User: The target is a bacterial DUF3224 domain-containing protein: MEVRGEFEISMKPAEPGDETFGDLILDKKYHGALTAVSRGRMLAFRTETEGSAGYTAMEQVSGTLDGRKGSFVLLHHGLMKAGTPVEWGVTVVPDSGTEELAGLSGEMQIFPVDGRHEYVLRYTIEP

The starting nanobody, numbered sequentially along its chain, is: QVQLVESGGGLVQPGGSLRLSCAASRSLLEFLLVGWYRQAPGKERESVASHFFWGPPDYADSVKGRFTISRDNAKNTVYLQMNSLKPEDTAVYYCTTIDILSFERSWGQGTQVTVSS

Computed backbone of the complex, before any changes:
């Protein structure tokens, strides 16, 4: 299954205290085949080289996917070298699906389009 | 495809100051990194200043102590305060951002800074 839509996002730093790691709280509102809200937390690290950094995030999504109600978790990761992405992915955490989303697996792609973020979610649900 | 519009460039004498502005079409909180690059005639584009959304800013050695990057999240604007300007600072200055979610880099069209006697 492949579904598309958009999301709105709000980001803010977590409470200050450690300048070594970036620590962000993420809130999203998904529209389209995935109609949901989410909250996530990102941990990031930068190096002394401009544009070289890495991050990981966990994002819990709650709502409906193609009419199936439940929740699931997305794992985000990314690595950048001197301003160029060298690795990036967003994956459903195994067995994180609840209710009608039990058995959900998949991957998400995210695209910035004209001041908004669009997603493509490719997923399967095993009995 | 964030739109970035630079302004504040111009002609200034050595020792003078300029403040560059970069207005973004999206919230600055959506960017992992904001920054300024410059390109002098006959040279490659080089980083001048950058700021991840956490920690201290980074500066090229040639501008440390003279240039300050800052931001105003309410106005979606990034600034570069340039003091004690030198002829070697003459370049086109470009605003840049990296989207935190997609890692896509965006560039402004640039603003000319000329430091001349």
């Amino acid at each position: 299954m492949e579904v598309r839509g958009e999301f709105e996002i709000s980001m803010k730093p977590a409470e200050p205290g450690d300048e070594t790691f970036g620590d962000l709280i993420l809130d999203k509102k998904y529209h389209g085949a995935l109609t949901a809200v989410s909250r996530g937390r990102m941990l990031a690290f930068r190096t002394e080289t401009e544009g070289s950094a890495g991050y990981t995030a966990m994002e819990q999504v709650s709502g409906t996917l193609d009419g199936r109600k439940g929740s699931f978790v997305l794992l985000h990761h990314g690595l950048m070298k001197a301003g160029t992405p060298v690795e990036w992915g967003v994956t459903v955490v195994p067995d994180s699906g609840t209710e009608e989303l039990a058995g959900l697996s998949g991957e998400m792609q995210i695209f910035p389009v004209d001041g908004r973020h669009e997603y493509v979610l490719r997923y399967t649900i095993e009995p | 495809q964030v739109q970035l519009v630079e302004s504040g460039g111009g002609l200034v004498q050595p020792g003078g100051s300029l403040r560059l502005s970069c207005a973004a079409s999206r919230s600055l909180l959506e960017f992992l990194l904001v920054g300024w690059y410059r390109q002098a005639p006959g040279k490659e584009r080089e980083s001048v200043a950058s700021h991840f959304f956490w920690g201290p800013p980074d500066y090229a050695d040639s501008v440390k102590g003279r240039f300050t990057i800052s931001r105003d999240n309410a106005k979606n604007t990034v600034y570069l305060q340039m003091n004690s300007l030198k002829p070697e600072d003459t370049a086109v200055y470009y605003c840049t951002t990296i989207d935190i979610l997609s890692f896509e880099r965006s560039w402004g069209q640039g603003t000319q800074v000329t430091v001349s006697s």

All structures and binding effects here are computed predictions, not laboratory measurements. What does S50R do?

Reply: S50R is predicted to destabilize the complex. The binder's Ser50, in CDR2, sits against target Glu50. Arginine offers a complementary charge, yet no reliable binding arrangement emerges, perhaps because it is too bulky.

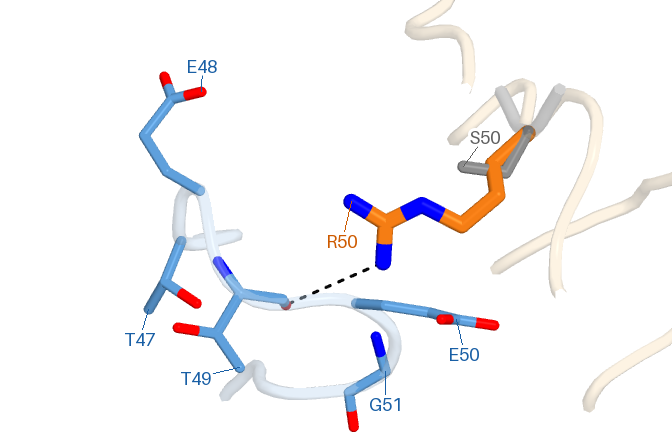
S50R near target Thr49, Glu50 and Gly51, with the old side chain gray, the new one orange and target residues blue. Here and below, any dashes link polar atoms that lie close in one sampled model; the text counts only contacts that most of the models share.

User: What about D99T?

Reply: D99T is predicted to stabilize the complex and becomes the parent. In CDR3, Asp99 hydrogen-bonds to target His117, whereas Thr99 rests against it, suggesting that a small neutral group suits this spot. Elsewhere, binder Leu29 gains a backbone hydrogen bond with target Met11, although binder Leu101 loses one to target Trp88.

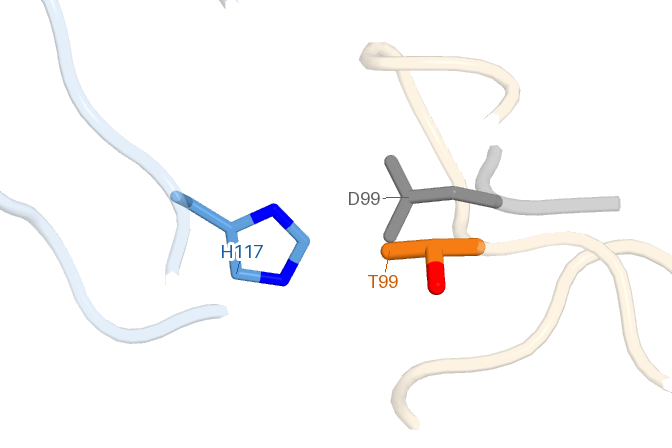
D99T beside target His117.

User: And T99Y at the same position?

Reply: The prediction is that T99Y destabilizes the complex. Tyrosine keeps the contact with target His117, adds a hydrogen bond to it and reaches Pro112. However, binder Leu29 loses its backbone bond with target Met11, so the large ring may displace CDR1.

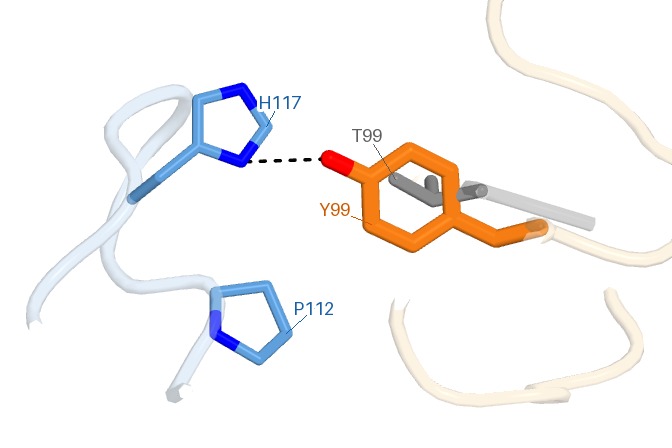
T99Y with target Pro112 and His117.

User: How does I100M fare?

Reply: I100M is predicted to destabilize the complex. In CDR3, Ile100 meets a hydrophobic patch of target Ile9, Met11 and Met42. Methionine retains only the latter two, so a branched side chain probably fits better.

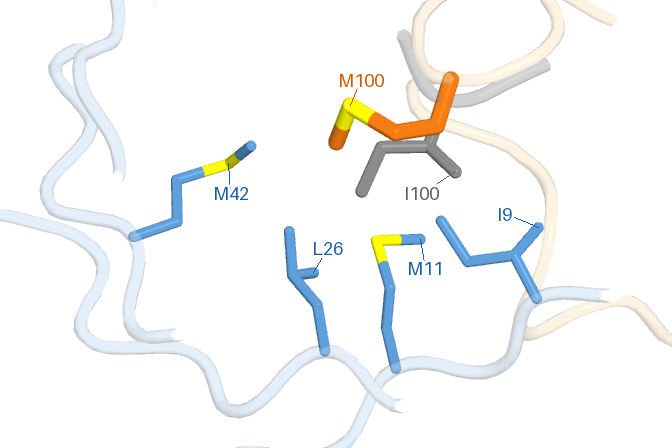
I100M among target Ile9, Met11, Leu26 and Met42.

User: What happens with L32I+I98P+R105G?

Reply: Together they are predicted to destabilize the complex greatly. In the parent, CDR1's Leu32 only grazes the target, while CDR3's Ile98 touches target Met80 and its Arg105 forms a salt bridge with target Glu50. The variant cannot be placed with confidence. Lost charge pairing or a proline-distorted loop could be responsible, but neither is isolated.

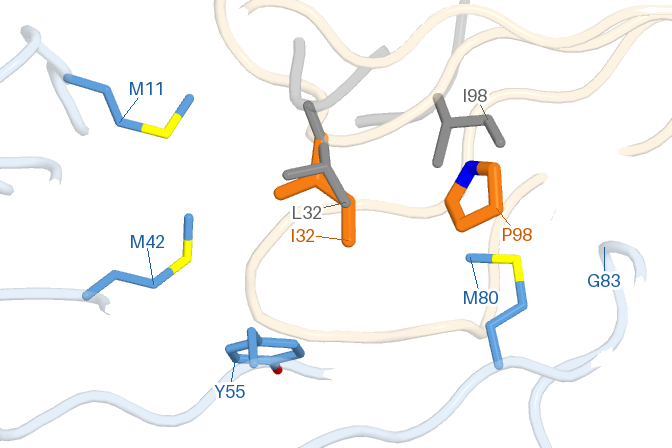
L32I+I98P near target Met11, Met42 and Met80.

User: What does S102G do?

Reply: Strong destabilization is predicted for S102G. Ser102 in CDR3 lies against target Pro112, and with glycine there is no dependable bound structure. Removing the side chain may both erase that contact and loosen the loop.

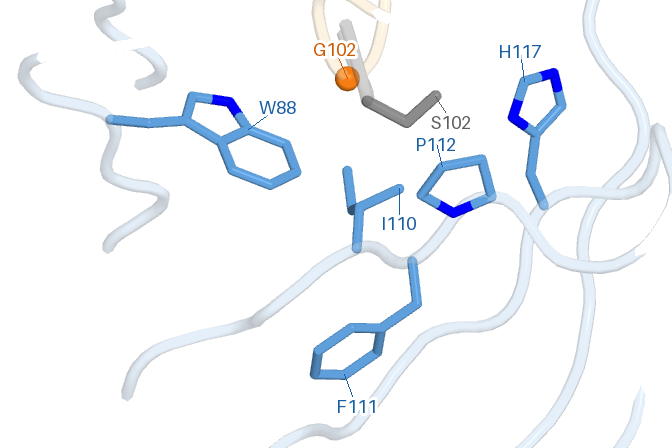
S102G near target Ile110, Pro112 and His117.

User: How about L29I+F53L+E104V?

Reply: This variant is predicted to destabilize the complex. CDR1's Ile29 lacks leucine's backbone bond with target Met11, and CDR2's Leu53 loses the ring's contacts with target Lys12 and Pro13. CDR3's Val104 touches target Pro112 as glutamate does. Either loss could matter, but the effects cannot be separated.

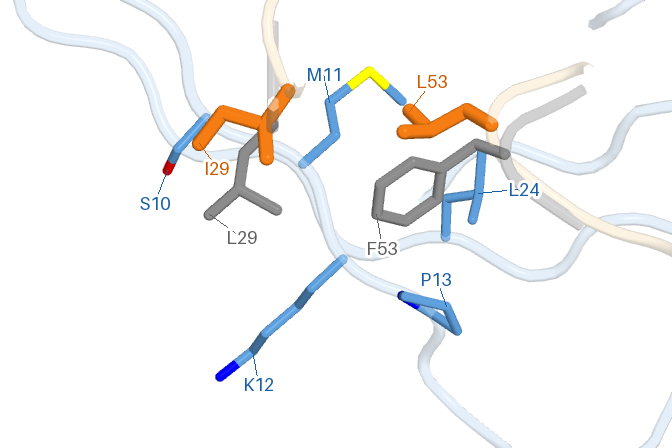
L29I+F53L with target Met11, Lys12, Pro13 and Leu24.

User: And F52N?

Reply: F52N is predicted to destabilize the complex severely. Phe52 in CDR2 lies across target Arg46, Gly51 and Ala53. Small, polar asparagine probably cannot cover that surface, and its binding orientation is uncertain.

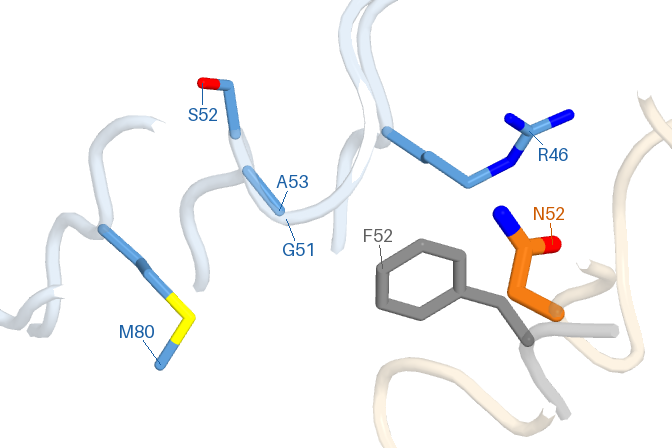
F52N beside target Arg46, Gly51 and Ala53.

User: What about F52L?

Reply: F52L also strongly destabilizes the predicted complex, again leaving no trustworthy placement. Leucine is hydrophobic, so the surface around target Gly51 appears to need the breadth or flatness of a ring as well.

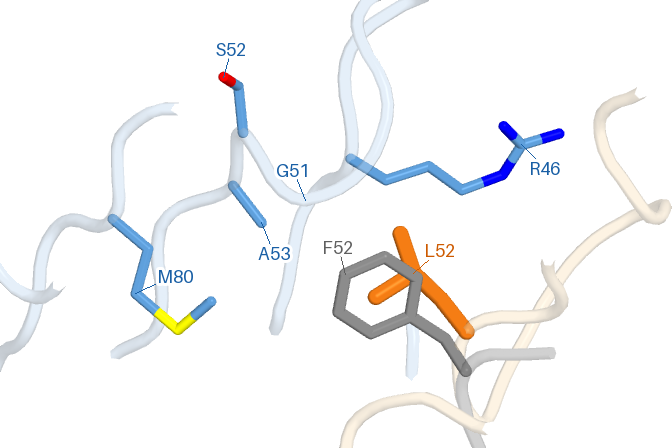
F52L beside target Arg46, Gly51 and Ala53.

User: How does L101V compare with the parent?

Reply: L101V leaves predicted stability about the same and is not carried forward. This CDR3 residue keeps target Ile110, trades Ile9 and Tyr55 for Phe7 and His117, and gains a backbone bond to Trp88. Binder Pro56 loses its bond to target Arg46, and the changes seem to balance.

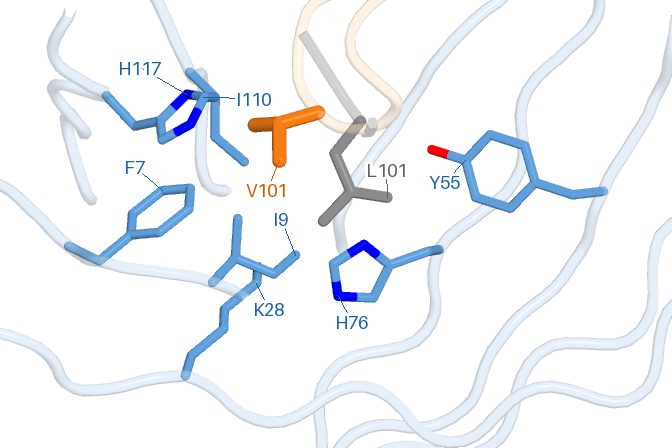
L101V among target Phe7, Ile9, Tyr55 and Ile110.

User: What comes of I98L+I100M+S102T?

Reply: A large destabilization is predicted. The parent's three CDR3 residues touch target Met80, the Met11 patch and Pro112, respectively, while the variant has no well-defined binding mode. I100M is unfavorable alone, and reshaping its neighbors may compound the misfit.

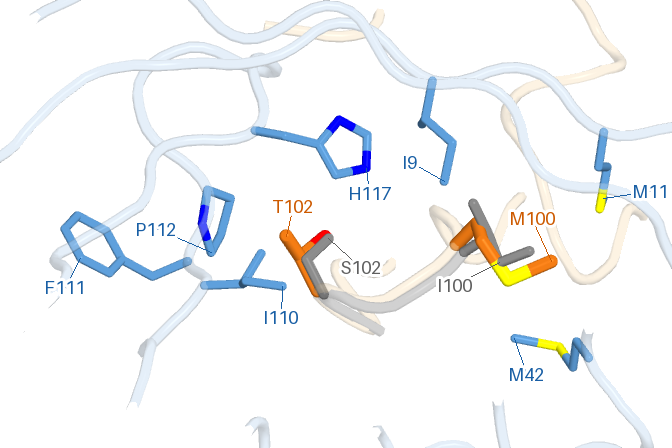
I100M+S102T near target Ile9, Met11, Met42 and Pro112.

User: And P56S+D58N+L101R?

Reply: These mutations are predicted to destabilize the complex sharply. In the parent's CDR2, Pro56 holds target Arg46 through a backbone hydrogen bond, and Asp58 through a salt bridge. Asn58 removes that charge, while Arg101 brings a positive one near target Lys28. Either could hurt, but there is no credible bound structure to check.

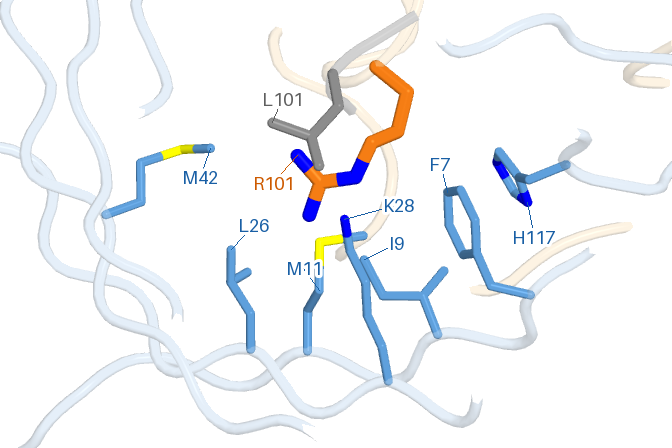
L101R among target Phe7, Ile9, Met11 and Lys28.

User: What about L29Y+P56K+L101E?

Reply: This combination is predicted to stabilize the complex, so it joins D99T in the parent. Binder Glu101 keeps leucine's contacts with target Ile9 and Ile110 and adds a salt bridge to Lys28, despite the like charge of target Glu59 nearby. Binder Tyr29 lies against target Met11 and Pro13, giving up the backbone bond, and binder Lys56 preserves the one to target Arg46. The salt bridge plausibly helps, but no variant isolates it.

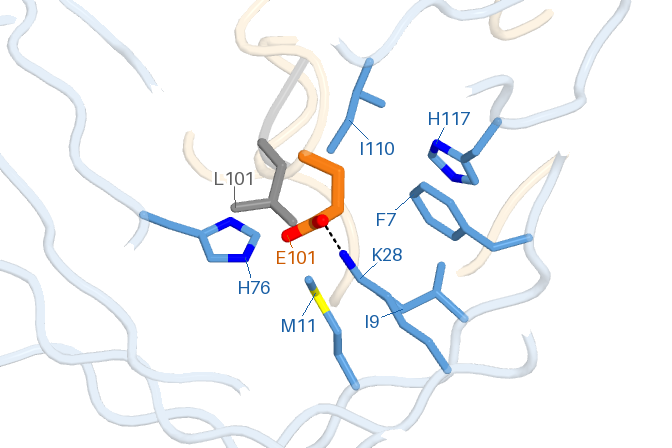
L101E among target Phe7, Ile9, Lys28 and Ile110.

User: How does F53L+I98V+E104Y do?

Reply: It is predicted to destabilize the complex substantially. Binder Phe53 covers target Gly22, Leu24 and Met42, whereas leucine reaches only Met11, and binder Val98 lets go of target Met80. Binder Tyr104 extends from target Pro112 to Asp114 and Gly115. The two smaller side chains may cost more packing than tyrosine adds.

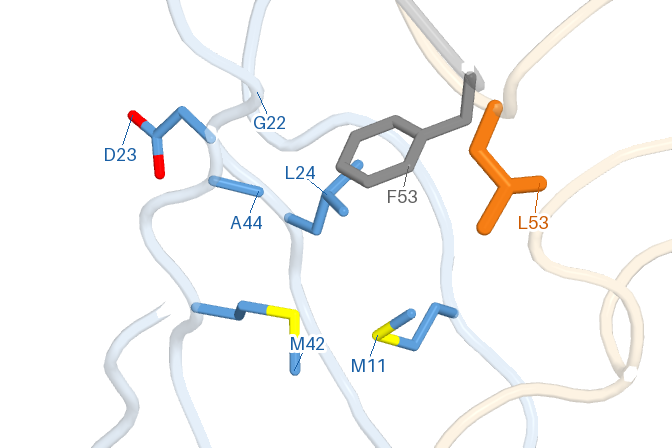
F53L near target Met11, Gly22, Leu24 and Met42.

User: What is the effect of I100T?

Reply: I100T destabilizes the modelled complex. Threonine touches target Ile9 instead of Met42, and its backbone hydrogen bond moves from target Tyr55 to His117. A smaller, polar side chain probably suits this hydrophobic patch less well.

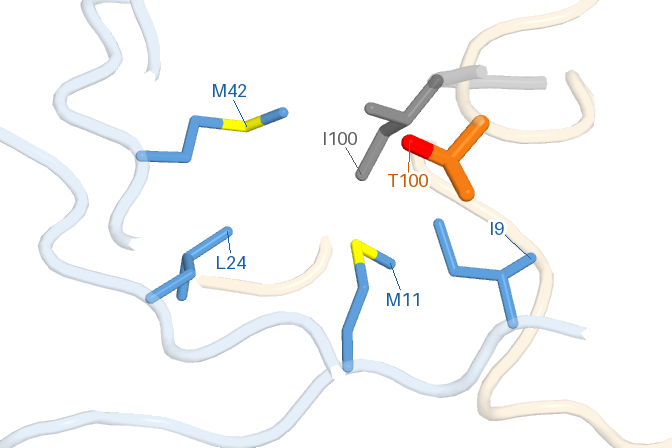
I100T among target Ile9, Met11 and Met42.

User: And E30D+S50T+G55N?

Reply: The trio is predicted to destabilize the complex heavily. CDR1's Glu30 hydrogen-bonds to target His117, while CDR2's Ser50 and Gly55 only brush target Glu50 and Glu19. The variant's placement is unresolved, so the cause is unclear: aspartate may fall short, or CDR2 may lack room for larger residues.

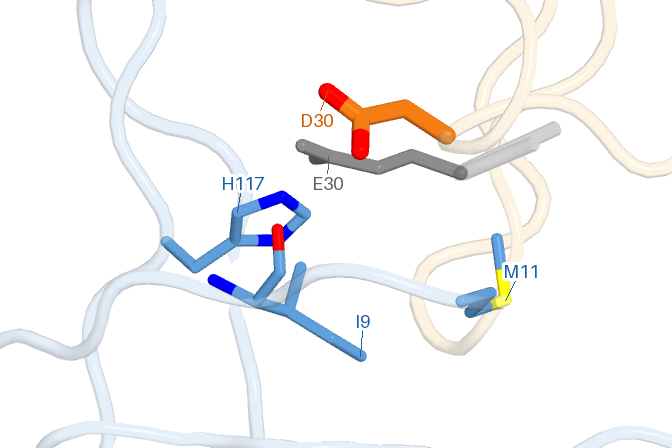
E30D near target Ile9, Met11 and His117.

User: What does I100P do?

Reply: For I100P, the predicted destabilization is large. Proline touches target Ile9 and Met11 but loses Met42 and the backbone bond to Tyr55. It has no amide hydrogen and constrains the backbone, which may shift the interface: binder Tyr29 also loses its packing against target Met11 and Pro13.

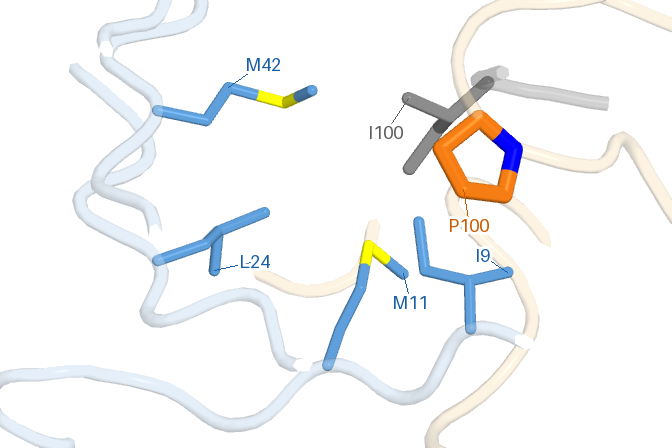
I100P among target Ile9, Met11 and Met42.

User: How about F103M?

Reply: F103M is predicted to stabilize the complex and becomes the parent. In CDR3, Met103 keeps phenylalanine's contacts with target Tyr55, Gly78, Pro85 and Trp88, but drops Leu79 and Met80. The contacts alone do not explain the gain, though a flexible chain may settle here more easily than a rigid ring.

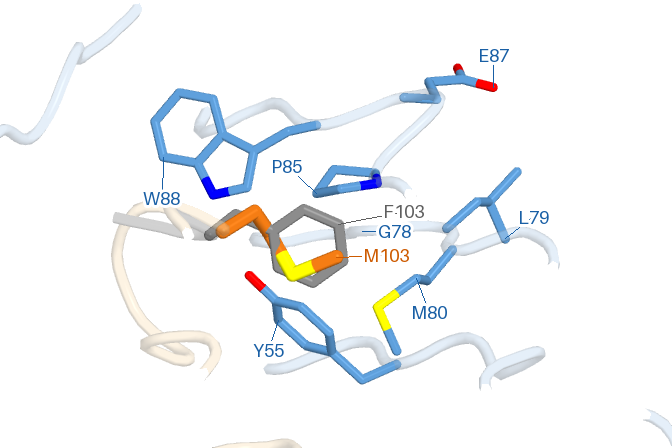
F103M among target Tyr55, Gly78, Pro85 and Trp88.

User: Which design is best overall?

Reply: The one carrying L29Y+P56K+D99T+L101E+F103M, which is predicted to form a far more stable complex than the starting nanobody.

Its sequence is: QVQLVESGGGLVQPGGSLRLSCAASRSLYEFLLVGWYRQAPGKERESVASHFFWGKPDYADSVKGRFTISRDNAKNTVYLQMNSLKPEDTAVYYCTTITIESMERSWGQGTQVTVSS

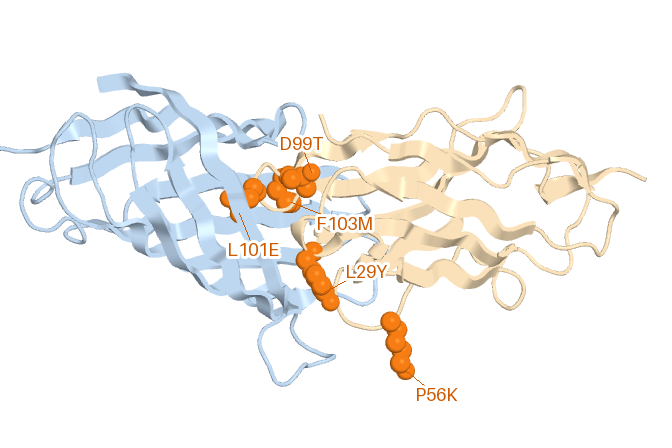
The whole final complex, with the target pale blue, the binder pale orange and side chains that differ from the start as orange spheres.

User: What does this target want from a binder?

Reply: The predictions favor closely fitted hydrophobic packing from CDR2 and CDR3, supported by charge pairs. In CDR3, that means small, neutral Thr99 by target His117, branched Ile100 on target Met11 and Met42, Ser102 by target Pro112, and flexible Met103 against target Tyr55 and Trp88. Binder position 101 accepts leucine or valine, and the best design has glutamate there, paired with target Lys28.

In CDR2, they favor an aromatic ring at position 52. Less directly supported are Phe53 on target Leu24, Trp54 on target Phe21 and Phe45, and Asp58 paired with target Arg46, as well as CDR1's Tyr29 on target Pro13 and CDR3's Ile98 on target Met80.

On the binder, the predictions argue against arginine at 50, asparagine or leucine at 52, tyrosine at 99, glycine at 102, and methionine, threonine or especially proline at 100. Arginine at 101 and smaller side chains at 53 or 98 also look unfavorable, though they appear only in combinations.